User: What chemical problem does this site on the PUB domain-containing protein of Phytophthora kernoviae pose for a nanobody?

Target: MEWLKKKKDEAKQAAAKISNKRTAFRGDGNDPPRAISAAETLIKMLGNVVKNPQEEKFRKIRLSNAAIQSKLVAVPGAVDILAEAGFSKLELDGEVYLMLAADVFQVERVQSAIDRTEVALIQLQHDLA

Starting nanobody: QVQLQESGGGLEQAGDSLRLSCAASGLDVSRYGMGWFRQAPGKEREFVAYIFGSSGATYYTNSVKGRFTISRDNAKNTVYLQMNSLKPEDTAVYYCARRPLYLYGFTPENFDYWGQGTQVTVSS

Predicted starting complex, target first:
């Protein structure tokens, strides 16, 4: 029980770091085409969670995945949006995952993150035009 | 059975104001994004305004920014479009529509339920 409580505390601490309010997803310092691609990727990933709430695969992201690294991790603020939706960092067997636990999952919370990302996407597309 | 019913259209003069209503049944306007579209004679249906279900944030096409305001009354399950400083170019049939969760963008294909429309005519 002490070990499990420690794991939960570590996950909460990691989620707090990811959700640092100072990290802006907007095009501040970001390459606009990369930020647009990140926003579209986030909307599709989070949209799958809402559309298929019983599919566990949409609630588990391996951070070492090359596409995740290039499309999301490399883009300032992108991973923080996953944290806003309820994803938290979990290290298992030397791999780092972002996980949305079934008991944390709330459709309204995920949809709120989607909507915020769409607002940012609209602004990015407007600034690029 | 989802139904959207627009009302409030009419004949107005340029510079006038008009408020459209979209009464919803079978869905909760507070949980879904809702939009207004319009279709002028001989033209395609075009996006006018959107209100996000979760935040209540709003978004407008450029030609109506500063003149039109989308809002909702959750207790009445109704979405509104306040149209100020009307122009002859605003003449169209106005449609209310719902966008399902997980979709994004403001093209008509992203909306799954539509009202029957209400005519707005603005004379010069």
């Amino acid at each position: 029980m002490e070990w499990l409580k420690k794991k939960k505390d570590e996950a909460k601490q990691a989620a707090a770091k990811i959700s640092n309010k100072r990290t802006a997803f907007r095009g501040d310092g970001n390459d606009p085409p990369r930020a647009i691609s990140a926003a579209e990727t986030l909307i599709k990933m989070l949209g799958n969670v809402v559309k298929n709430p019983q599919e566990e695969k949409f609630r588990k992201i391996r951070l070492s995945n090359a596409a995740i690294q290039s499309k999301l991790v490399a883009v300032p603020g992108a991973v923080d949006i996953l944290a806003e939706a309820g994803f938290s960092k979990l290290e298992l067997d030397g791999e780092v995952y972002l996980m949305l636990a079934a008991d944390v999952f709330q459709v309204e919370r995920v949809q709120s993150a989607i909507d915020r990302t769409e607002v940012a996407l609209i602004q990015l597309q407007h600034d690029l035009a | 059975q989802v139904q959207l019913q627009e009302s409030g259209g009419g004949l107005e003069q340029a510079g006038d104001s008009l408020r459209l209503s979209c009464a919803a049944s079978g869905l909760d306007v507070s949980r879904y994004g809702m939009g207004w579209f319009r279709q002028a004679p001989g033209k395609e249906r075009e996006f006018v305004a959107y209100i996000f279900g979760s935040s209540g944030a709003t978004y407008y096409t450029n030609s109506v920014k500063g003149r039109f305001t989308i809002s909702r009354d959750n207790a009445k399950n109704t979405v509104y479009l306040q149209m100020n400083s009307l122009k002859p170019e605003d003449t169209a049939v106005y449609y209310c529509a719902r966008r399902p969760l997980y979709l994004y963008g403001f093209t008509p294909e992203n909306f799954d339920y539509w009202g029957q429309g209400t005519q707005v005519t603005v004379s010069s």

Expert: Its helices mix hydrophobic and charged side chains, so a binder must cover the former without leaving the latter buried and unpaired. The nanobody's CDR2 and CDR3 loops meet a surface where the target's Ile43, Val119 and Ile122 lie beside its acidic Asp115 and Glu118. Numbering is sequential along each chain. All structures and outcomes here are computed, and none is measured. Each variant is compared with the parent, the best design so far.

User: Do tyrosine in place of Ala57 and isoleucine in place of Tyr104 give the nanobody better affinity?

Expert: Yes, predicted affinity is better, and this becomes the parent. In CDR2, Tyr57 reaches the target's Val119, where alanine has no lasting contact. In CDR3, Ile104 keeps the target's Ile43 and Glu118 but gives up Leu121. Either edit could account for the gain.

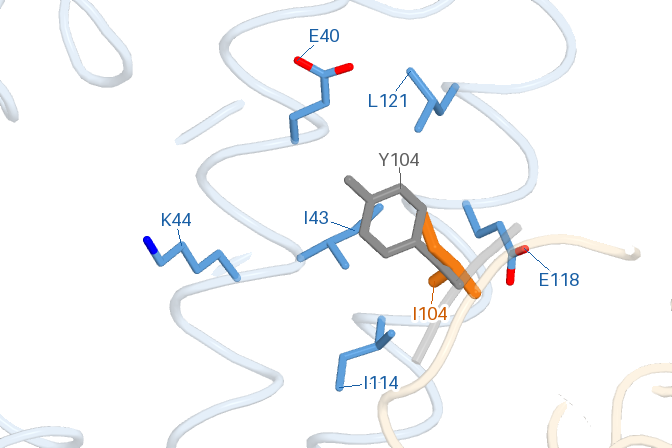
Isoleucine (orange) in place of Tyr104 (gray), with target residues including Ile43, Glu118 and Leu121 in blue. These views use one predicted model apiece and draw its polar contacts as dashes; a bond that most other predictions lack is treated as absent in the text.

User: Is binding impaired by methionine in place of Arg31 and serine in place of Tyr102?

Expert: Yes, severely in the prediction, so the parent stays. Arg31, in CDR1, forms a salt bridge with the target's Glu108, which neutral methionine only grazes. Ser102, in CDR3, keeps the target's Val50 and a backbone hydrogen bond to Gln111, but loses Gly47 and Lys51. This variant cannot separate the two effects.

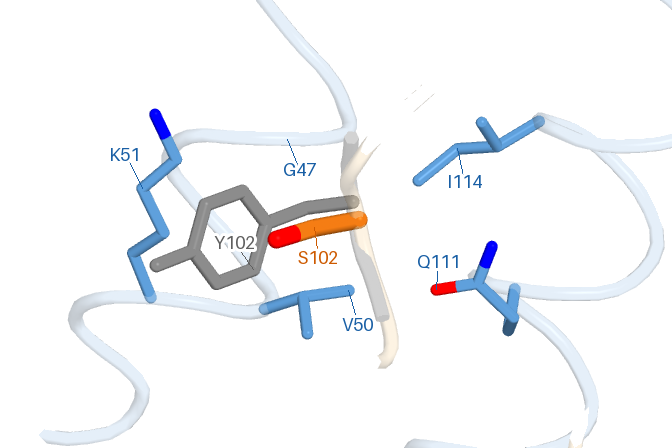
Serine in place of Tyr102, near the target's Gly47, Val50, Lys51 and Gln111.

User: How would you describe the impact of aspartate in place of Arg31 and tyrosine in place of Ile104?

Expert: Most likely negative, as modelled, and neither is kept. The nanobody shifts, with Asp31 pairing with the target's Lys8 and Lys12 instead of Glu108, while Tyr104 holds Ile43 but not Glu118. The reversed charge may be drawing CDR1 toward different partners.

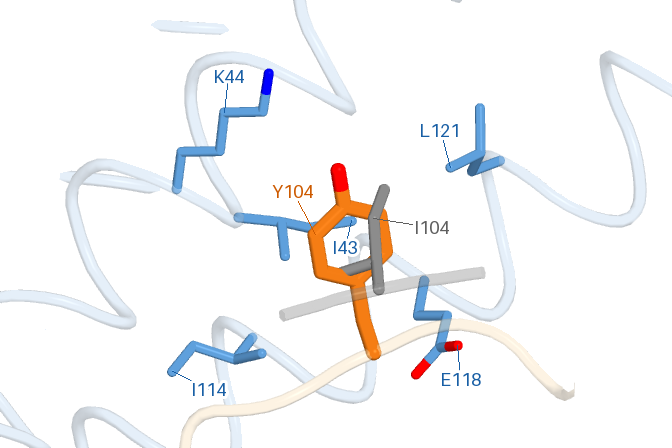
Tyrosine in place of Ile104, near the target's Ile43, Glu118 and Leu121.

User: Is isoleucine in place of Leu103 a gain, a loss or neutral for binding?

Expert: A predicted gain, and it is carried forward. Neither side chain at this CDR3 position touches the target consistently, so the contacts do not explain it.

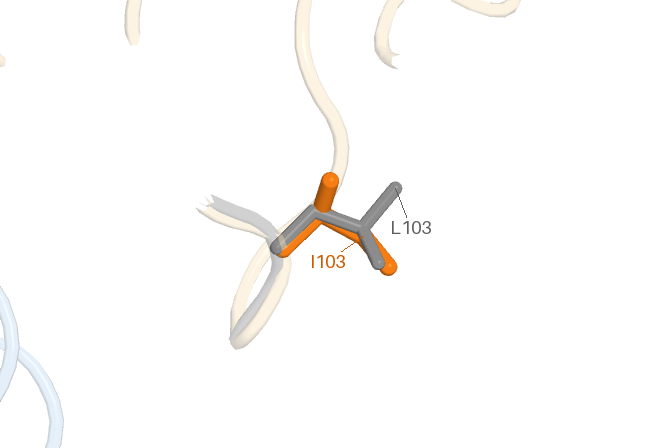
Isoleucine in place of Leu103, with no target residue close enough to draw.

User: Do tryptophan in place of Phe52, glycine in place of Ser55 and serine in place of Tyr102 improve on the parent's affinity?

Expert: Yes, computed affinity improves, and all three join the parent. In CDR2, Trp52 keeps phenylalanine's contacts with the target's Asp115, Glu118 and Val119, reaches Ile122, and hydrogen-bonds to Glu118. Its larger ring carries an NH donor, which plausibly suits this mixed patch. Position 55 makes no stable contact either way. Ser102 loses the target's Lys51 but retains Gly47, Val50 and Gln111, while the binder's Arg31 now also rests against Glu108. No single edit can take the credit, but serine is evidently acceptable in this company.

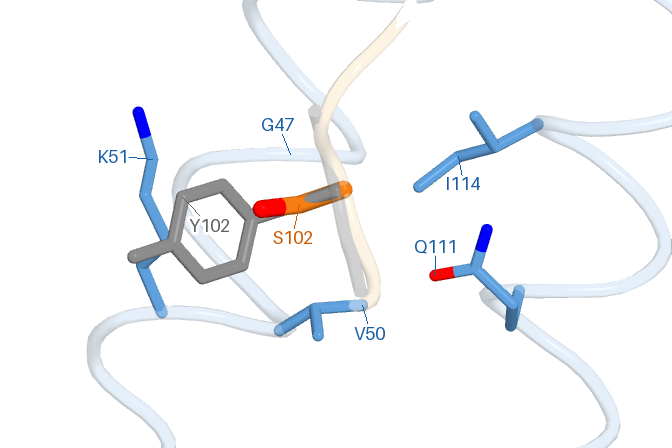
Serine in place of Tyr102, beside the target's Gly47, Val50, Lys51 and Gln111.

User: Is binding impaired by phenylalanine in place of Trp52, alanine in place of Tyr57 and tyrosine in place of Ile104?

Expert: Yes, predicted binding is greatly impaired, and the parent stands. Phe52 loses the target's Ile122 and the hydrogen bond to Glu118. Tyr57 lies against the target's Arg116 and Val119, whereas alanine just brushes Val119. Tyr104 regains the target's Leu121, and the binder's Ser54 adds a backbone hydrogen bond to Asp115, but these apparently cannot compensate.

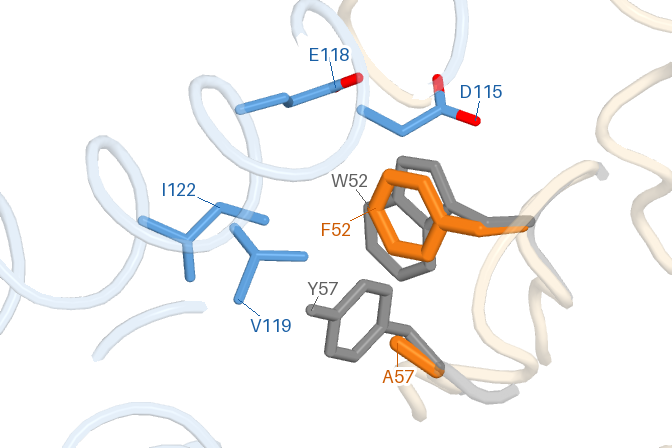
Phenylalanine in place of Trp52 and alanine in place of Tyr57, with the parent laid onto the new pose, near the target's Asp115, Glu118, Val119 and Ile122.

User: What is the impact of tyrosine in place of Arg31 and glycine in place of Arg99?

Expert: Strongly negative, by the prediction, so both are dropped. The variant cannot be placed reliably on the target, leaving its contacts unknown. In the parent, Arg31 and CDR3's Arg99 form salt bridges with the target's Glu108 and Glu118 respectively, so removing both charges is a plausible cause.

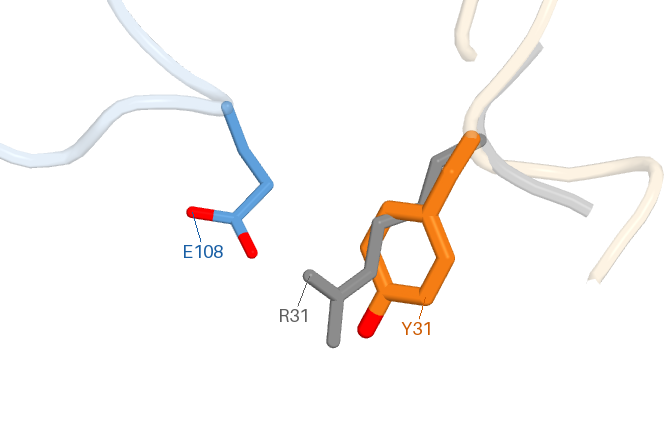
Tyrosine in place of Arg31, laid onto the parent's pose near the target's Glu108.

User: Label the variant with glutamate in place of Phe106 as gain, loss or neutral.

Expert: A large computed loss, and it is discarded. Phe106, in CDR3, covers the target's Ile122, while the variant has no dependable binding geometry. Glutamate removes a hydrophobic ring and may also be repelled by the target's nearby Glu118.

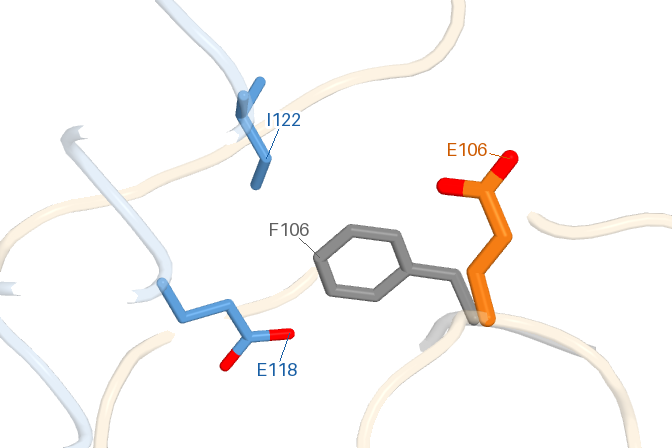
Glutamate in place of Phe106, laid onto the parent's pose near the target's Glu118 and Ile122.

User: Does valine in place of Ile104 give better affinity than the parent has?

Expert: No, expected affinity is about equal, so isoleucine stays. Both touch the target's Ile43 and Glu118, suggesting that the shorter branched side chain is enough here.

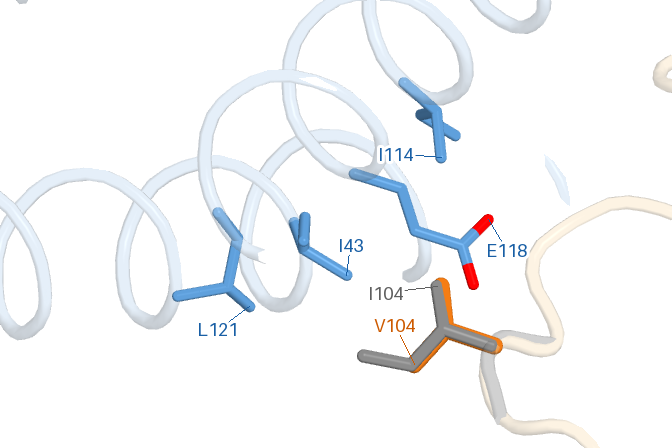
Valine in place of Ile104, near the target's Ile43, Ile114, Glu118 and Leu121.

User: Is binding impaired by phenylalanine in place of Tyr57?

Expert: Yes, modelled binding is much weaker, and tyrosine stays. Both rings lie against the target's Arg116 and Val119. The hydroxyl is the only difference, so it seems to matter, although the contacts do not show why.

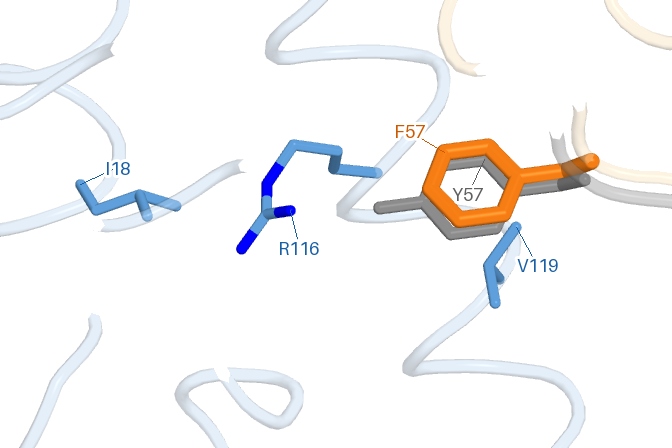
Phenylalanine in place of Tyr57, near the target's Ile18, Arg116 and Val119.

User: How do lysine in place of Arg31, phenylalanine in place of Trp52 and alanine in place of Tyr57 affect binding?

Expert: Negatively, the prediction suggests, and none is retained. Lys31 touches the target's Glu108 without arginine's salt bridge. Phe52 gives up the target's Ile122 and the Glu118 hydrogen bond, while Ala57 loses Arg116 and scarcely reaches Val119. Any of these losses could contribute.

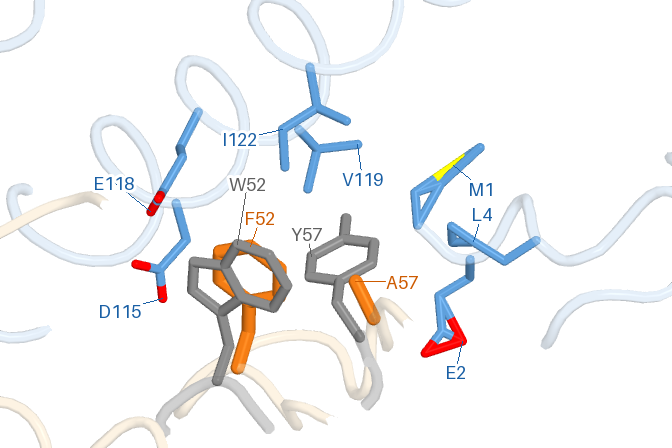
Phenylalanine in place of Trp52 and alanine in place of Tyr57, with target residues including Asp115, Glu118, Val119 and Ile122.

User: Gain, loss or neutral for leucine in place of Tyr57 with tyrosine in place of Ile104?

Expert: A large predicted loss, leaving the parent unchanged. Leu57 meets the target's Asp115 instead of Arg116 and Val119. Tyr104 keeps the target's Glu118 and trades Ile43 for Leu121 and a hydrogen bond to Glu40, while the binder's Ser102 loses Val50. A new hydrogen bond need not mean a better interface.

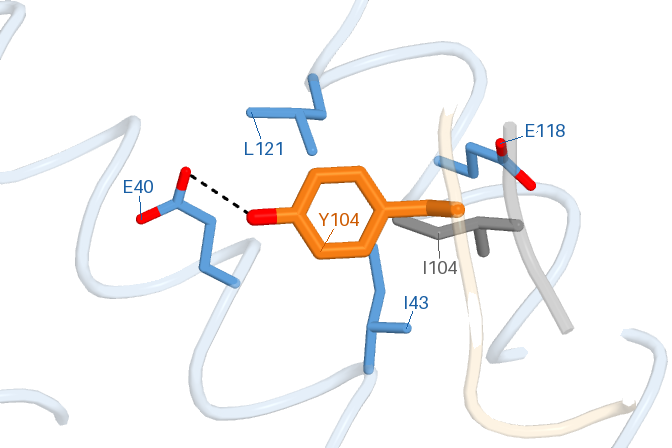
Tyrosine in place of Ile104, near the target's Glu40, Ile43, Glu118 and Leu121.

User: Do phenylalanine in place of Trp52 and tyrosine in place of Ile104 give better affinity?

Expert: No, computed affinity is far poorer, and neither is adopted. Tyr104 adds the target's Leu121, but Phe52 again lacks the Ile122 contact and the Glu118 hydrogen bond. The binder's Tyr57 is intact this time, so at least one of these two positions appears important in itself.

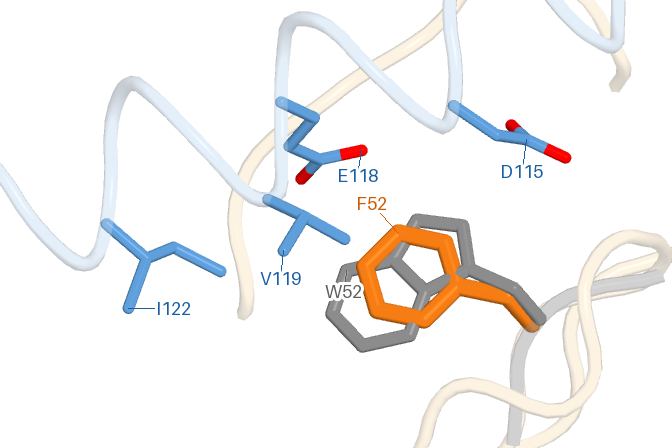
Phenylalanine in place of Trp52, near the target's Asp115, Glu118, Val119 and Ile122.

User: Does binding suffer with lysine in place of Arg31 and asparagine in place of Trp52?

Expert: Yes, it is predicted to suffer greatly, so the parent remains. Lys31 preserves the salt bridge to the target's Glu108, but Asn52 touches only Asp115. The nanobody shifts: its Ser54 loses the hydrogen bond to the target's Asp115, its Arg99 pairs with that aspartate, and its Phe106 meets Glu118. Losing the broad tryptophan ring seems the likelier cause, though that edit is not isolated.

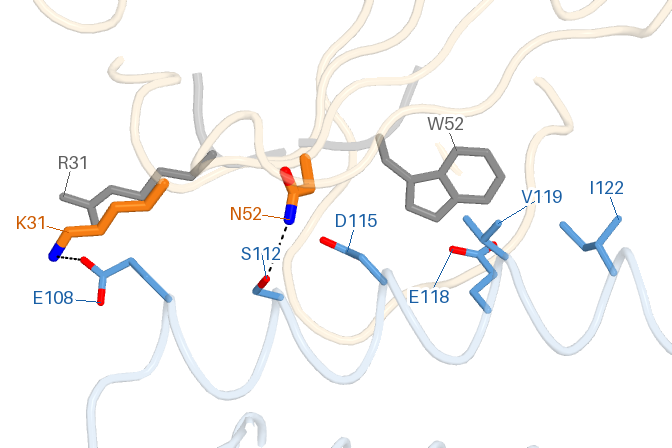
Asparagine in place of Trp52 and lysine in place of Arg31, with target residues including Glu108, Asp115 and Glu118.

User: How would you describe the impact of phenylalanine in place of both Tyr57 and Tyr59, with leucine in place of Gly105?

Expert: Most likely very negative, as computed, and the edits are dropped. No trustworthy arrangement of the complex emerges. In the parent, CDR2's Tyr59 touches the target's Ile122, and the backbone of CDR3's Gly105 hydrogen-bonds to Glu118. Leucine might crowd that bond, but Phe57 alone already gives a large predicted loss, so the other edits cannot be judged.

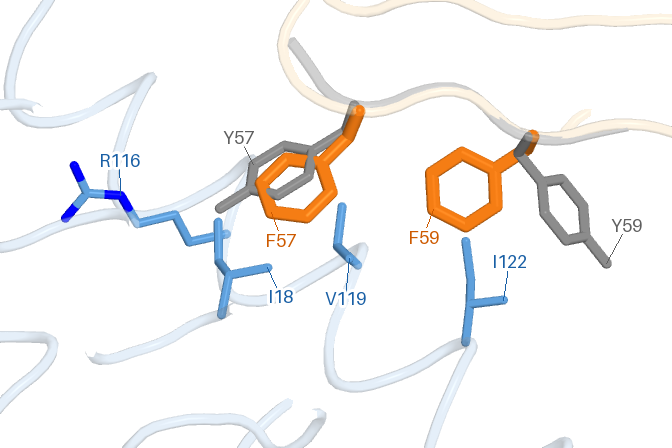
Phenylalanine in place of Tyr57 and Tyr59, laid onto the parent's pose near the target's Arg116, Val119 and Ile122.

User: Which design is best overall?

Expert: The one carrying Trp52, Gly55, Tyr57, Ser102, Ile103 and Ile104. It is predicted to bind far better than the starting nanobody, with a confidently modelled interface.

Final nanobody: QVQLQESGGGLEQAGDSLRLSCAASGLDVSRYGMGWFRQAPGKEREFVAYIWGSGGYTYYTNSVKGRFTISRDNAKNTVYLQMNSLKPEDTAVYYCARRPLSIIGFTPENFDYWGQGTQVTVSS

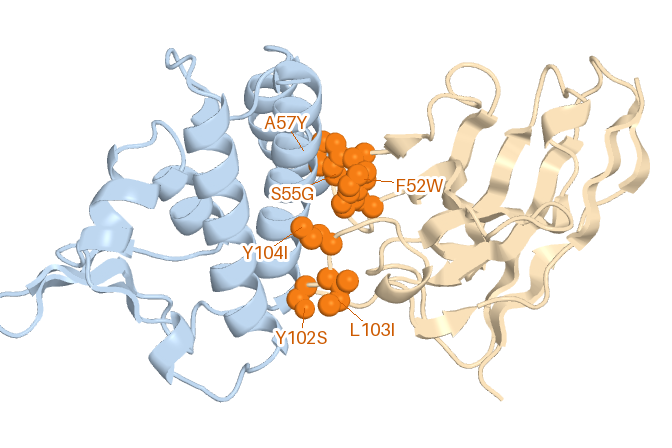
The final complex, with the target pale blue, the binder pale orange and side chains that differ from the start as orange spheres.

User: What does this target want from a binder?

Expert: The predictions favor hydrophobic cover combined with partners for its acids. The target's Glu118 is central, receiving a salt bridge from the binder's Arg99 and hydrogen bonds from Trp52 and the Gly105 backbone. The binder's Arg31 and Ser54 serve the target's Glu108 and Asp115 respectively.

Aromatic rings at binder positions 52, 57, 59 and 106 cover the target's Val119 and Ile122, with single edits supporting tyrosine at 57 and phenylalanine at 106. In CDR3, isoleucine is favored over leucine at 103, isoleucine or valine suits 104, and Leu101 and Ser102 meet the target's Val50 and Gln111.

The predictions disfavor phenylalanine at binder position 57 and glutamate at 106. On the less direct evidence of combined edits, they also disfavor shrinking Trp52, restoring tyrosine at 104, and removing the positive charges at 31 and 99.